The target is a thermonuclease family protein from Cyanophyceae: MPAGDEPMTDLSKCVFGKVTKIFDGDTFSFEVLRQGENLDFPGIEGLIRIRIACIDTPETKQGAIAHQAKNMLTRLVSDHNNHLWIEPSGKSHDRIVAWVFGKNPHEEHITDLGKVLVLTGQAKVLYNHLNDYPNKWESYIKAQAEAQLKRRGIWSKDCIEPDTFKILQRLWRCEDLLKEHRIEF

The starting design is an 89-residue minibinder: MSVHFNFAKLMYIVANLMNGEPSEFSEFDEDDEAVAGGISLSQLKKILEETREELKKELEETGDEEFMEEVLQEYDEFAKDFIELAKKR

Predicted complex (target, then binder):
Amino acid sequence: MPAGDEPMTDLSKCVFGKVTKIFDGDTFSFEVLRQGENLDFPGIEGLIRIRIACIDTPETKQGAIAHQAKNMLTRLVSDHNNHLWIEPSGKSHDRIVAWVFGKNPHEEHITDLGKVLVLTGQAKVLYNHLNDYPNKWESYIKAQAEAQLKRRGIWSKDCIEPDTFKILQRLWRCEDLLKEHRIEF
Amino acid sequence: MSVHFNFAKLMYIVANLMNGEPSEFSEFDEDDEAVAGGISLSQLKKILEETREELKKELEETGDEEFMEEVLQEYDEFAKDFIELAKKR
């Protein structure tokens, strides 16, 4: 399965549009091109600012690590020809908080861009916000655990306490054993 | 209730114990405030025991006793270490 694969999303209900400017790893400008079917969310028209839901990326004042997050989002957006789908979930100041998806015309899979940023270690999960979204909760928490265990991006520095890291490893191993057994069928 | 969901819950609790580094990614935003809920040692032990019960049920359904013993041993070592870490707080 490709990284960030999101097979359960119904894009017909998402807003389709074009990215016009990327500000940092979790915020971009978006020109709405087509509304989602039966979408009832005010303020989704014209040129809007999108804040990717439930993740947080390094601030520009944090130097190189912030540039990595912005570069990753830029690459993900470019890989989708600057055209994305969003699922609005809220508002924060002058921004629309949204889940963000990409799908290339020649491919069957849908990519959750926020989850890719977490999985690659370019973003961390905002746990209190994620608790309101049980259908996303498990996959995002596990994406961050994988990024931490593989010391990706923001986790590549020695910022994870050794004892805590070992506990995460043991729990992940238990889950891997269960998955291996179920996969054999 | 799924063992996989309970494992994600435990991963969430471990993440809170890591003290979130890099914890200074973004400035505090009242609209985006993350409130890490504290969990008592008693609550942790209860979650660990409930997860063990569900894990054992699922493993018994496989009929593979050696596999069940392997997984439960790994889980019990994890649970012991997690409780010891939580006590140091």

The site is mostly helical. Binder helix 1 lies against the target's Y127, W137, L168 and L171, while helices 2 and 3 together cover its I167, L177 and L178, and a binder loop reaches I154 and W155. All structures and binding outcomes here are computed, not measured. Each mutant is built on the best design so far, the parent, and edits always name binder residues.

## Mutant 1: F7L and M11Y

If the binder takes on F7L and M11Y, its predicted engagement with the target is about the same, so the parent stays. F7 lies against target L171, C174, E175 and L178, whereas leucine only grazes L171 and F185. Y11 keeps methionine's partners, adds target I141 and A145, and hydrogen-bonds to E175. A loss at one position may be cancelling a gain at the other.

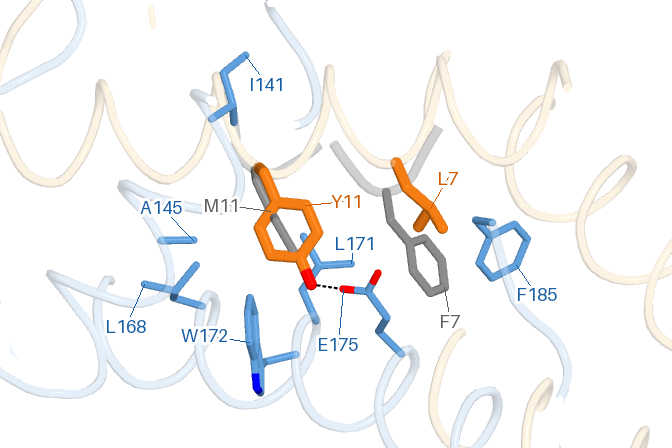
F7L and M11Y near target L171, W172 and E175, with old side chains gray, new ones orange and target residues blue. Each close-up shows one of several predicted models, with close polar atoms joined by dashes; the text follows the consensus of the predictions, so the two can differ.

## Mutant 2: A15N and M18T

The model suggests that A15N with M18T greatly enhances recognition, and this becomes the parent. N15 stays against target Y127, and its amide makes a hydrogen bond to Q148 that alanine cannot. The shorter T18 keeps target T164 but gives up Q148, I160 and L168. Elsewhere, binder Y12 and D64 gain hydrogen bonds to target N131 and H181. A polar partner plausibly suits Q148, though neither edit is tested alone.

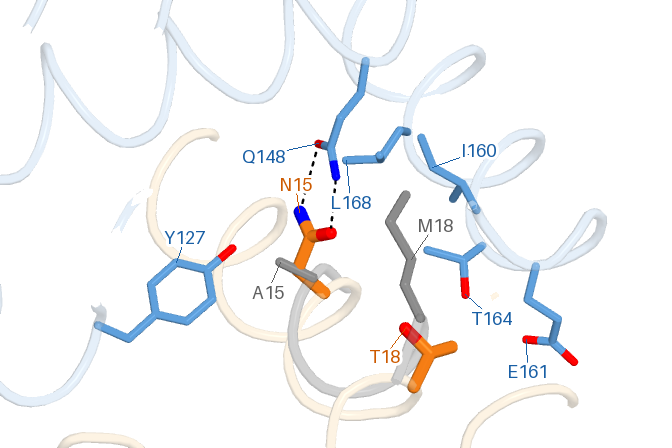
A15N and M18T beside target Y127, Q148 and T164.

## Mutant 3: M11Y and N16Q

Compared with the parent, M11Y with N16Q is predicted to enhance affinity, and both edits are kept. Tyrosine occupies methionine's place among target K142, A145, L168, L171 and W172, and again adds a hydrogen bond to E175. The longer Q16 rests on target Y127, which asparagine only brushed. Either edit could contribute, and the result fits the idea that F7L masked a benefit earlier.

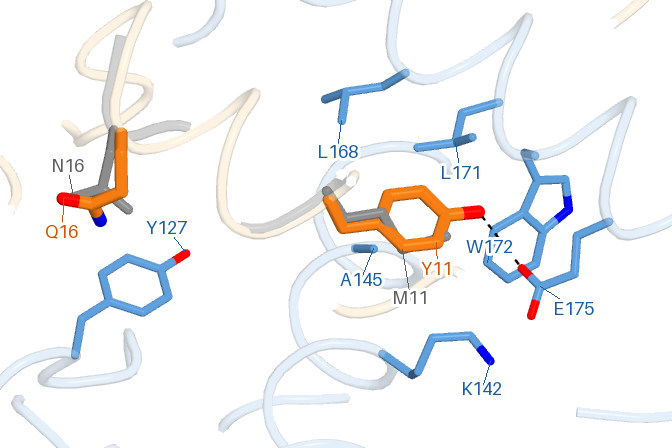
M11Y and N16Q with target Y127, L171, W172 and E175.

## Mutant 4: A8L and Y12F

When A8L and Y12F enter the parent, modelled binding is greatly weakened, and both are dropped. A8 nestles against target W137, E138 and I141, while leucine retains only E138. F12 lacks the hydroxyl that bonded to target N131 and also loses I141. The binder shifts on the target, perhaps because leucine is too bulky here, although the missing hydrogen bond could matter as much.

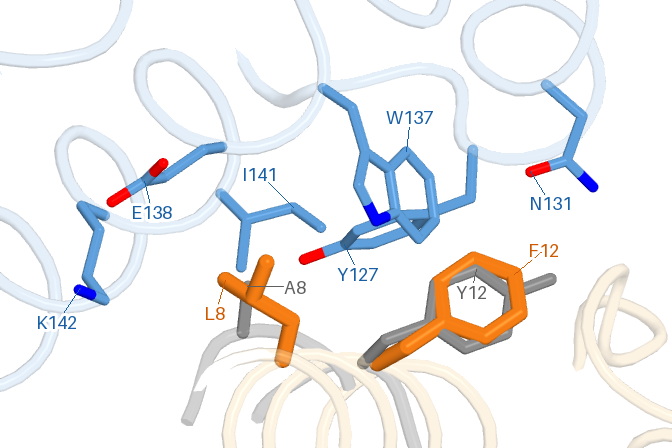
A8L and Y12F near target N131, W137, E138 and I141.

## Mutant 5: F5Y and D32E

Relative to the parent, the mutant with F5Y and D32E is expected to bind about the same, and it is not kept. F5 only skims target L178, whereas Y5 settles against W137 and E138. Meanwhile, lengthening D32 to glutamate loses its contact with target N128. These loop changes may offset each other, or both may matter little.

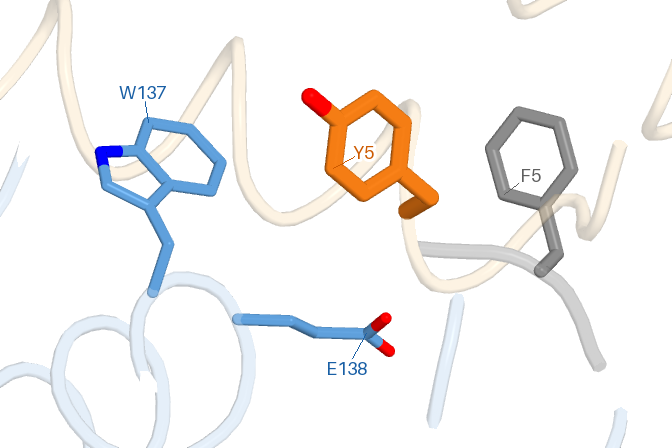
F5Y beside target W137 and E138, with the old binder laid onto the new pose.

## Mutant 6: Y11L and D81E

Introducing Y11L and D81E is predicted to lower binding, so the parent stands. Leucine still meets target A145, L171 and W172 and picks up I141, but loses K142, L168 and the hydrogen bond to E175. E81 preserves aspartate's salt bridges to target K166 and R170, though it fits less closely against R170. With that charge pairing intact, losing the tyrosine seems the likelier cause.

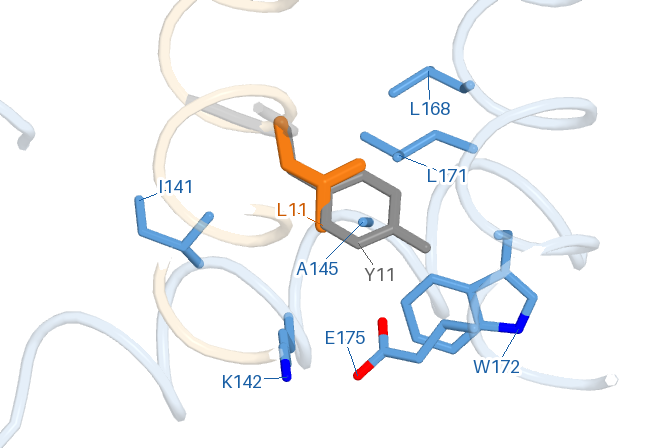
Y11L among target K142, L168, L171 and E175.

## Mutant 7: H4K and K9Y

If the binder takes on H4K and K9Y, its engagement is expected to improve, and this becomes the parent. H4 has no steady partner, and K4 only brushes target E138, albeit with a complementary charge. Y9 lies against target W137, which K9 scarcely reached. An aromatic ring against tryptophan is an appealing explanation, but the edits come together, and binder S26 also gains a hydrogen bond to target D56 as binder T51 and E54 meet target F185.

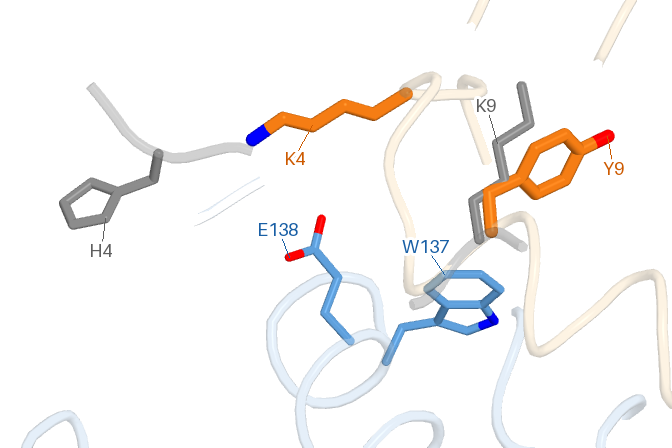
H4K and K9Y near target W137 and E138, with the old binder laid onto the new pose.

## Mutant 8: F7N and E24R

The model suggests that F7N with E24R severely hinders recognition, and neither is kept. N7 hydrogen-bonds to target E175 and retains F185, but abandons the ring's contacts with L171, C174 and L178. Position 24 stays peripheral, grazing target Q62 before and D56 and E59 after. A hydrogen bond probably cannot repay the lost nonpolar contact, though the charge reversal may also cost something.

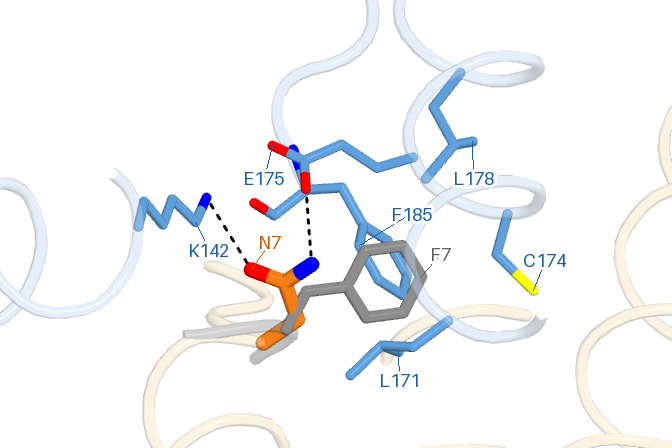
F7N among target L171, E175, L178 and F185.

## Mutant 9: G20F and L85N

Compared with the parent, G20F with L85N is predicted to reduce affinity sharply, and both are discarded. In the parent, G20 sits at the fringe of target W155 and C159, and L85 covers target I167. The mutant cannot be placed reliably, so its contacts are unknown. Phenylalanine might strain a loop that needs glycine, or asparagine might be too polar for I167.

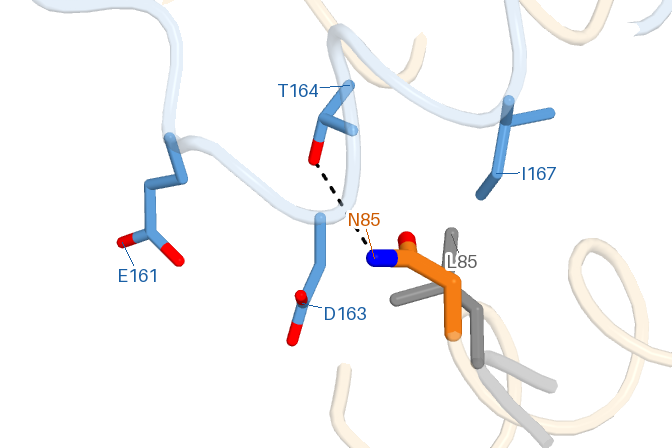
L85N with target D163, T164 and I167.

## Mutant 10: E30P and E70V

When E30P and E70V enter the parent, computed binding is much weaker, so the parent stays. Position 30 has no lasting target contact as either residue. E70 leans on target L177, which the shorter valine hardly reaches. These contacts do not explain so large a drop; proline may distort the loop, or the branched valine may unsettle helix 3.

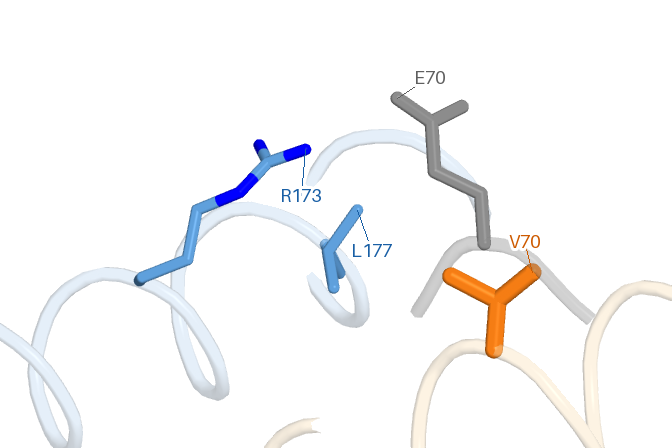
E70V beside target R173 and L177.

## Mutant 11: F7L and Y12F

Relative to the parent, the mutant with F7L and Y12F is expected to bind far worse, and it is set aside. L7 keeps target E175 and F185 but loses L171, C174 and L178. F12 retains target Y127, W137 and I141, losing only the hydrogen bond to N131. Both mutants carrying Y12F fare badly, which suggests that the hydroxyl matters, though each has another edit that sheds contacts.

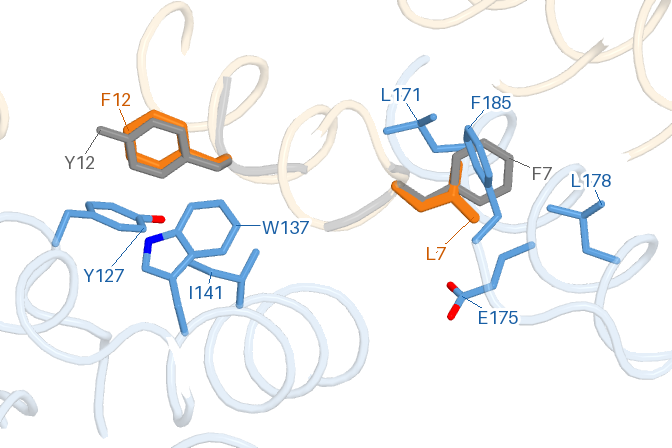
F7L and Y12F with target Y127, W137, L171 and L178.

## Mutant 12: E24D and L55A

Introducing E24D and L55A is predicted to lower binding greatly, and neither is carried forward. D24 loses glutamate's faint contact with target Q62. L55 spans target L178 and F185, whereas alanine reaches only L178. The binder shifts, and its F25 and S26 lose their respective holds on target I154 and D56. Leucine's bulk may help seat helix 2, although the loop edit could share the blame.

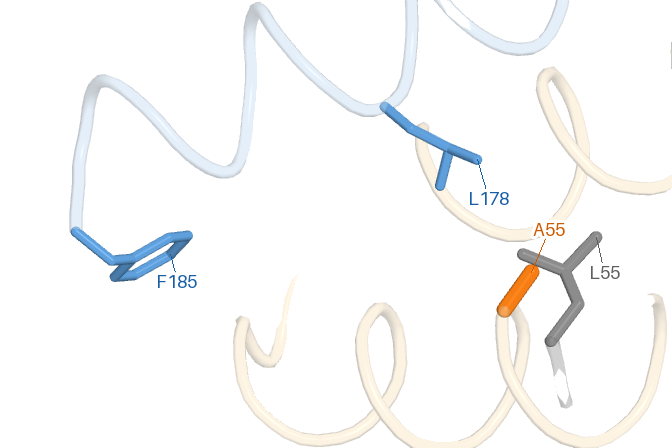
L55A beside target L178 and F185.

## Mutant 13: E24R and L55I

If the binder takes on E24R and L55I, its predicted engagement is impaired, so the parent remains. R24 no longer brushes target Q62, while I55 keeps leucine's partners, target L178 and F185. However, binder T51 loses F185 and binder F67 loses L178, so the different branching may disturb the neighbors' fit. Every mutant replacing E24 also fares worse, so a role for that residue cannot be excluded.

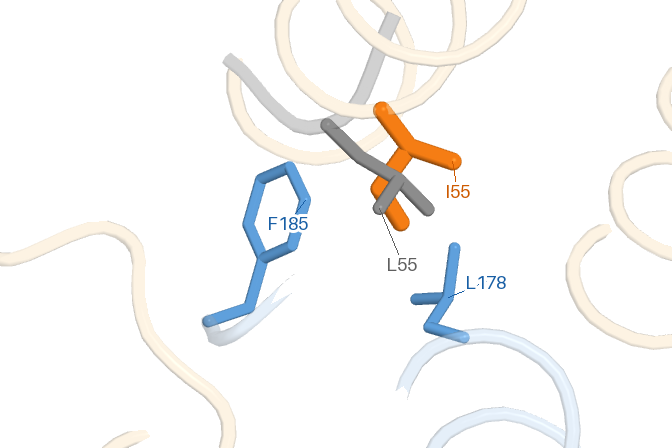
L55I beside target L178 and F185.

## Mutant 14: M1Q and N6F

The model suggests that M1Q with N6F hinders recognition, and both are dropped. M1 rests against target N131 and W137, and N6 hydrogen-bonds to target E138. Neither replacement holds a steady contact. Glutamine is presumably a poorer partner for tryptophan, and a phenyl ring cannot replace the amide's hydrogen bond.

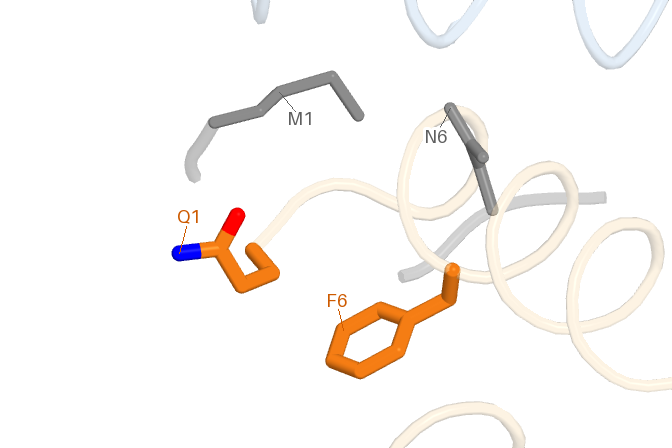
M1Q and N6F, with the old binder laid onto the new pose and no target residue close enough to draw.

## Mutant 15: F5P and A8D

Compared with the parent, F5P with A8D is predicted to reduce affinity greatly, and the pair is rejected. P5 loses only a glancing contact with target F185, though it also constrains the backbone. A8 fits against target W137, E138 and K142, whereas aspartate brings a negative charge close to E175. Repulsion is a plausible cause, and together with A8L this suggests that the position suits a small, uncharged residue.

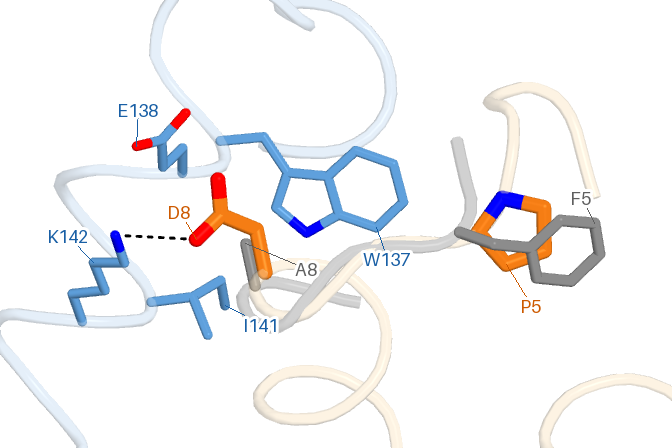
F5P and A8D near target W137, E138 and K142.

## The resulting design

The best design is mutant 7, which carries H4K, K9Y, M11Y, A15N, N16Q and M18T. Its interface is modelled with confidence, and it is predicted to bind far better than the starting design.

Its sequence is: MSVKFNFAYLYYIVNQLTNGEPSEFSEFDEDDEAVAGGISLSQLKKILEETREELKKELEETGDEEFMEEVLQEYDEFAKDFIELAKKR

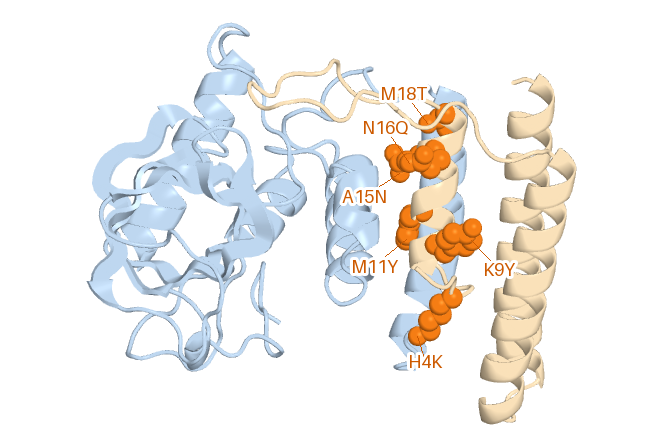
The final complex, with the target pale blue, the binder pale orange and side chains that differ from the start as orange spheres.

## What the target wants

The predictions favor an aromatic face on binder helix 1: F7 against target L171 and L178, Y9 against target W137, and tyrosines at 11 and 12 that combine ring contacts with hydrogen bonds to target E175 and N131. Alongside these, they favor a small alanine at 8, an amide at 15 for target Q148, and the accompanying Q16 and T18. On the other helices, binder L55 and L85 supply nonpolar cover for target L178, F185 and I167, while an acid at 81 pairs with target K166 and R170.

Because the edits come in pairs, these preferences are inferences. The predictions argue against smaller or polar residues at 7, bulk or negative charge at 8, removing the hydroxyls at 11 and 12, trimming or reshaping L55, and a polar residue at 85. They also favor keeping M1 and N6, and caution against adding prolines or replacing glycine in the loops, even where these make little contact with the target.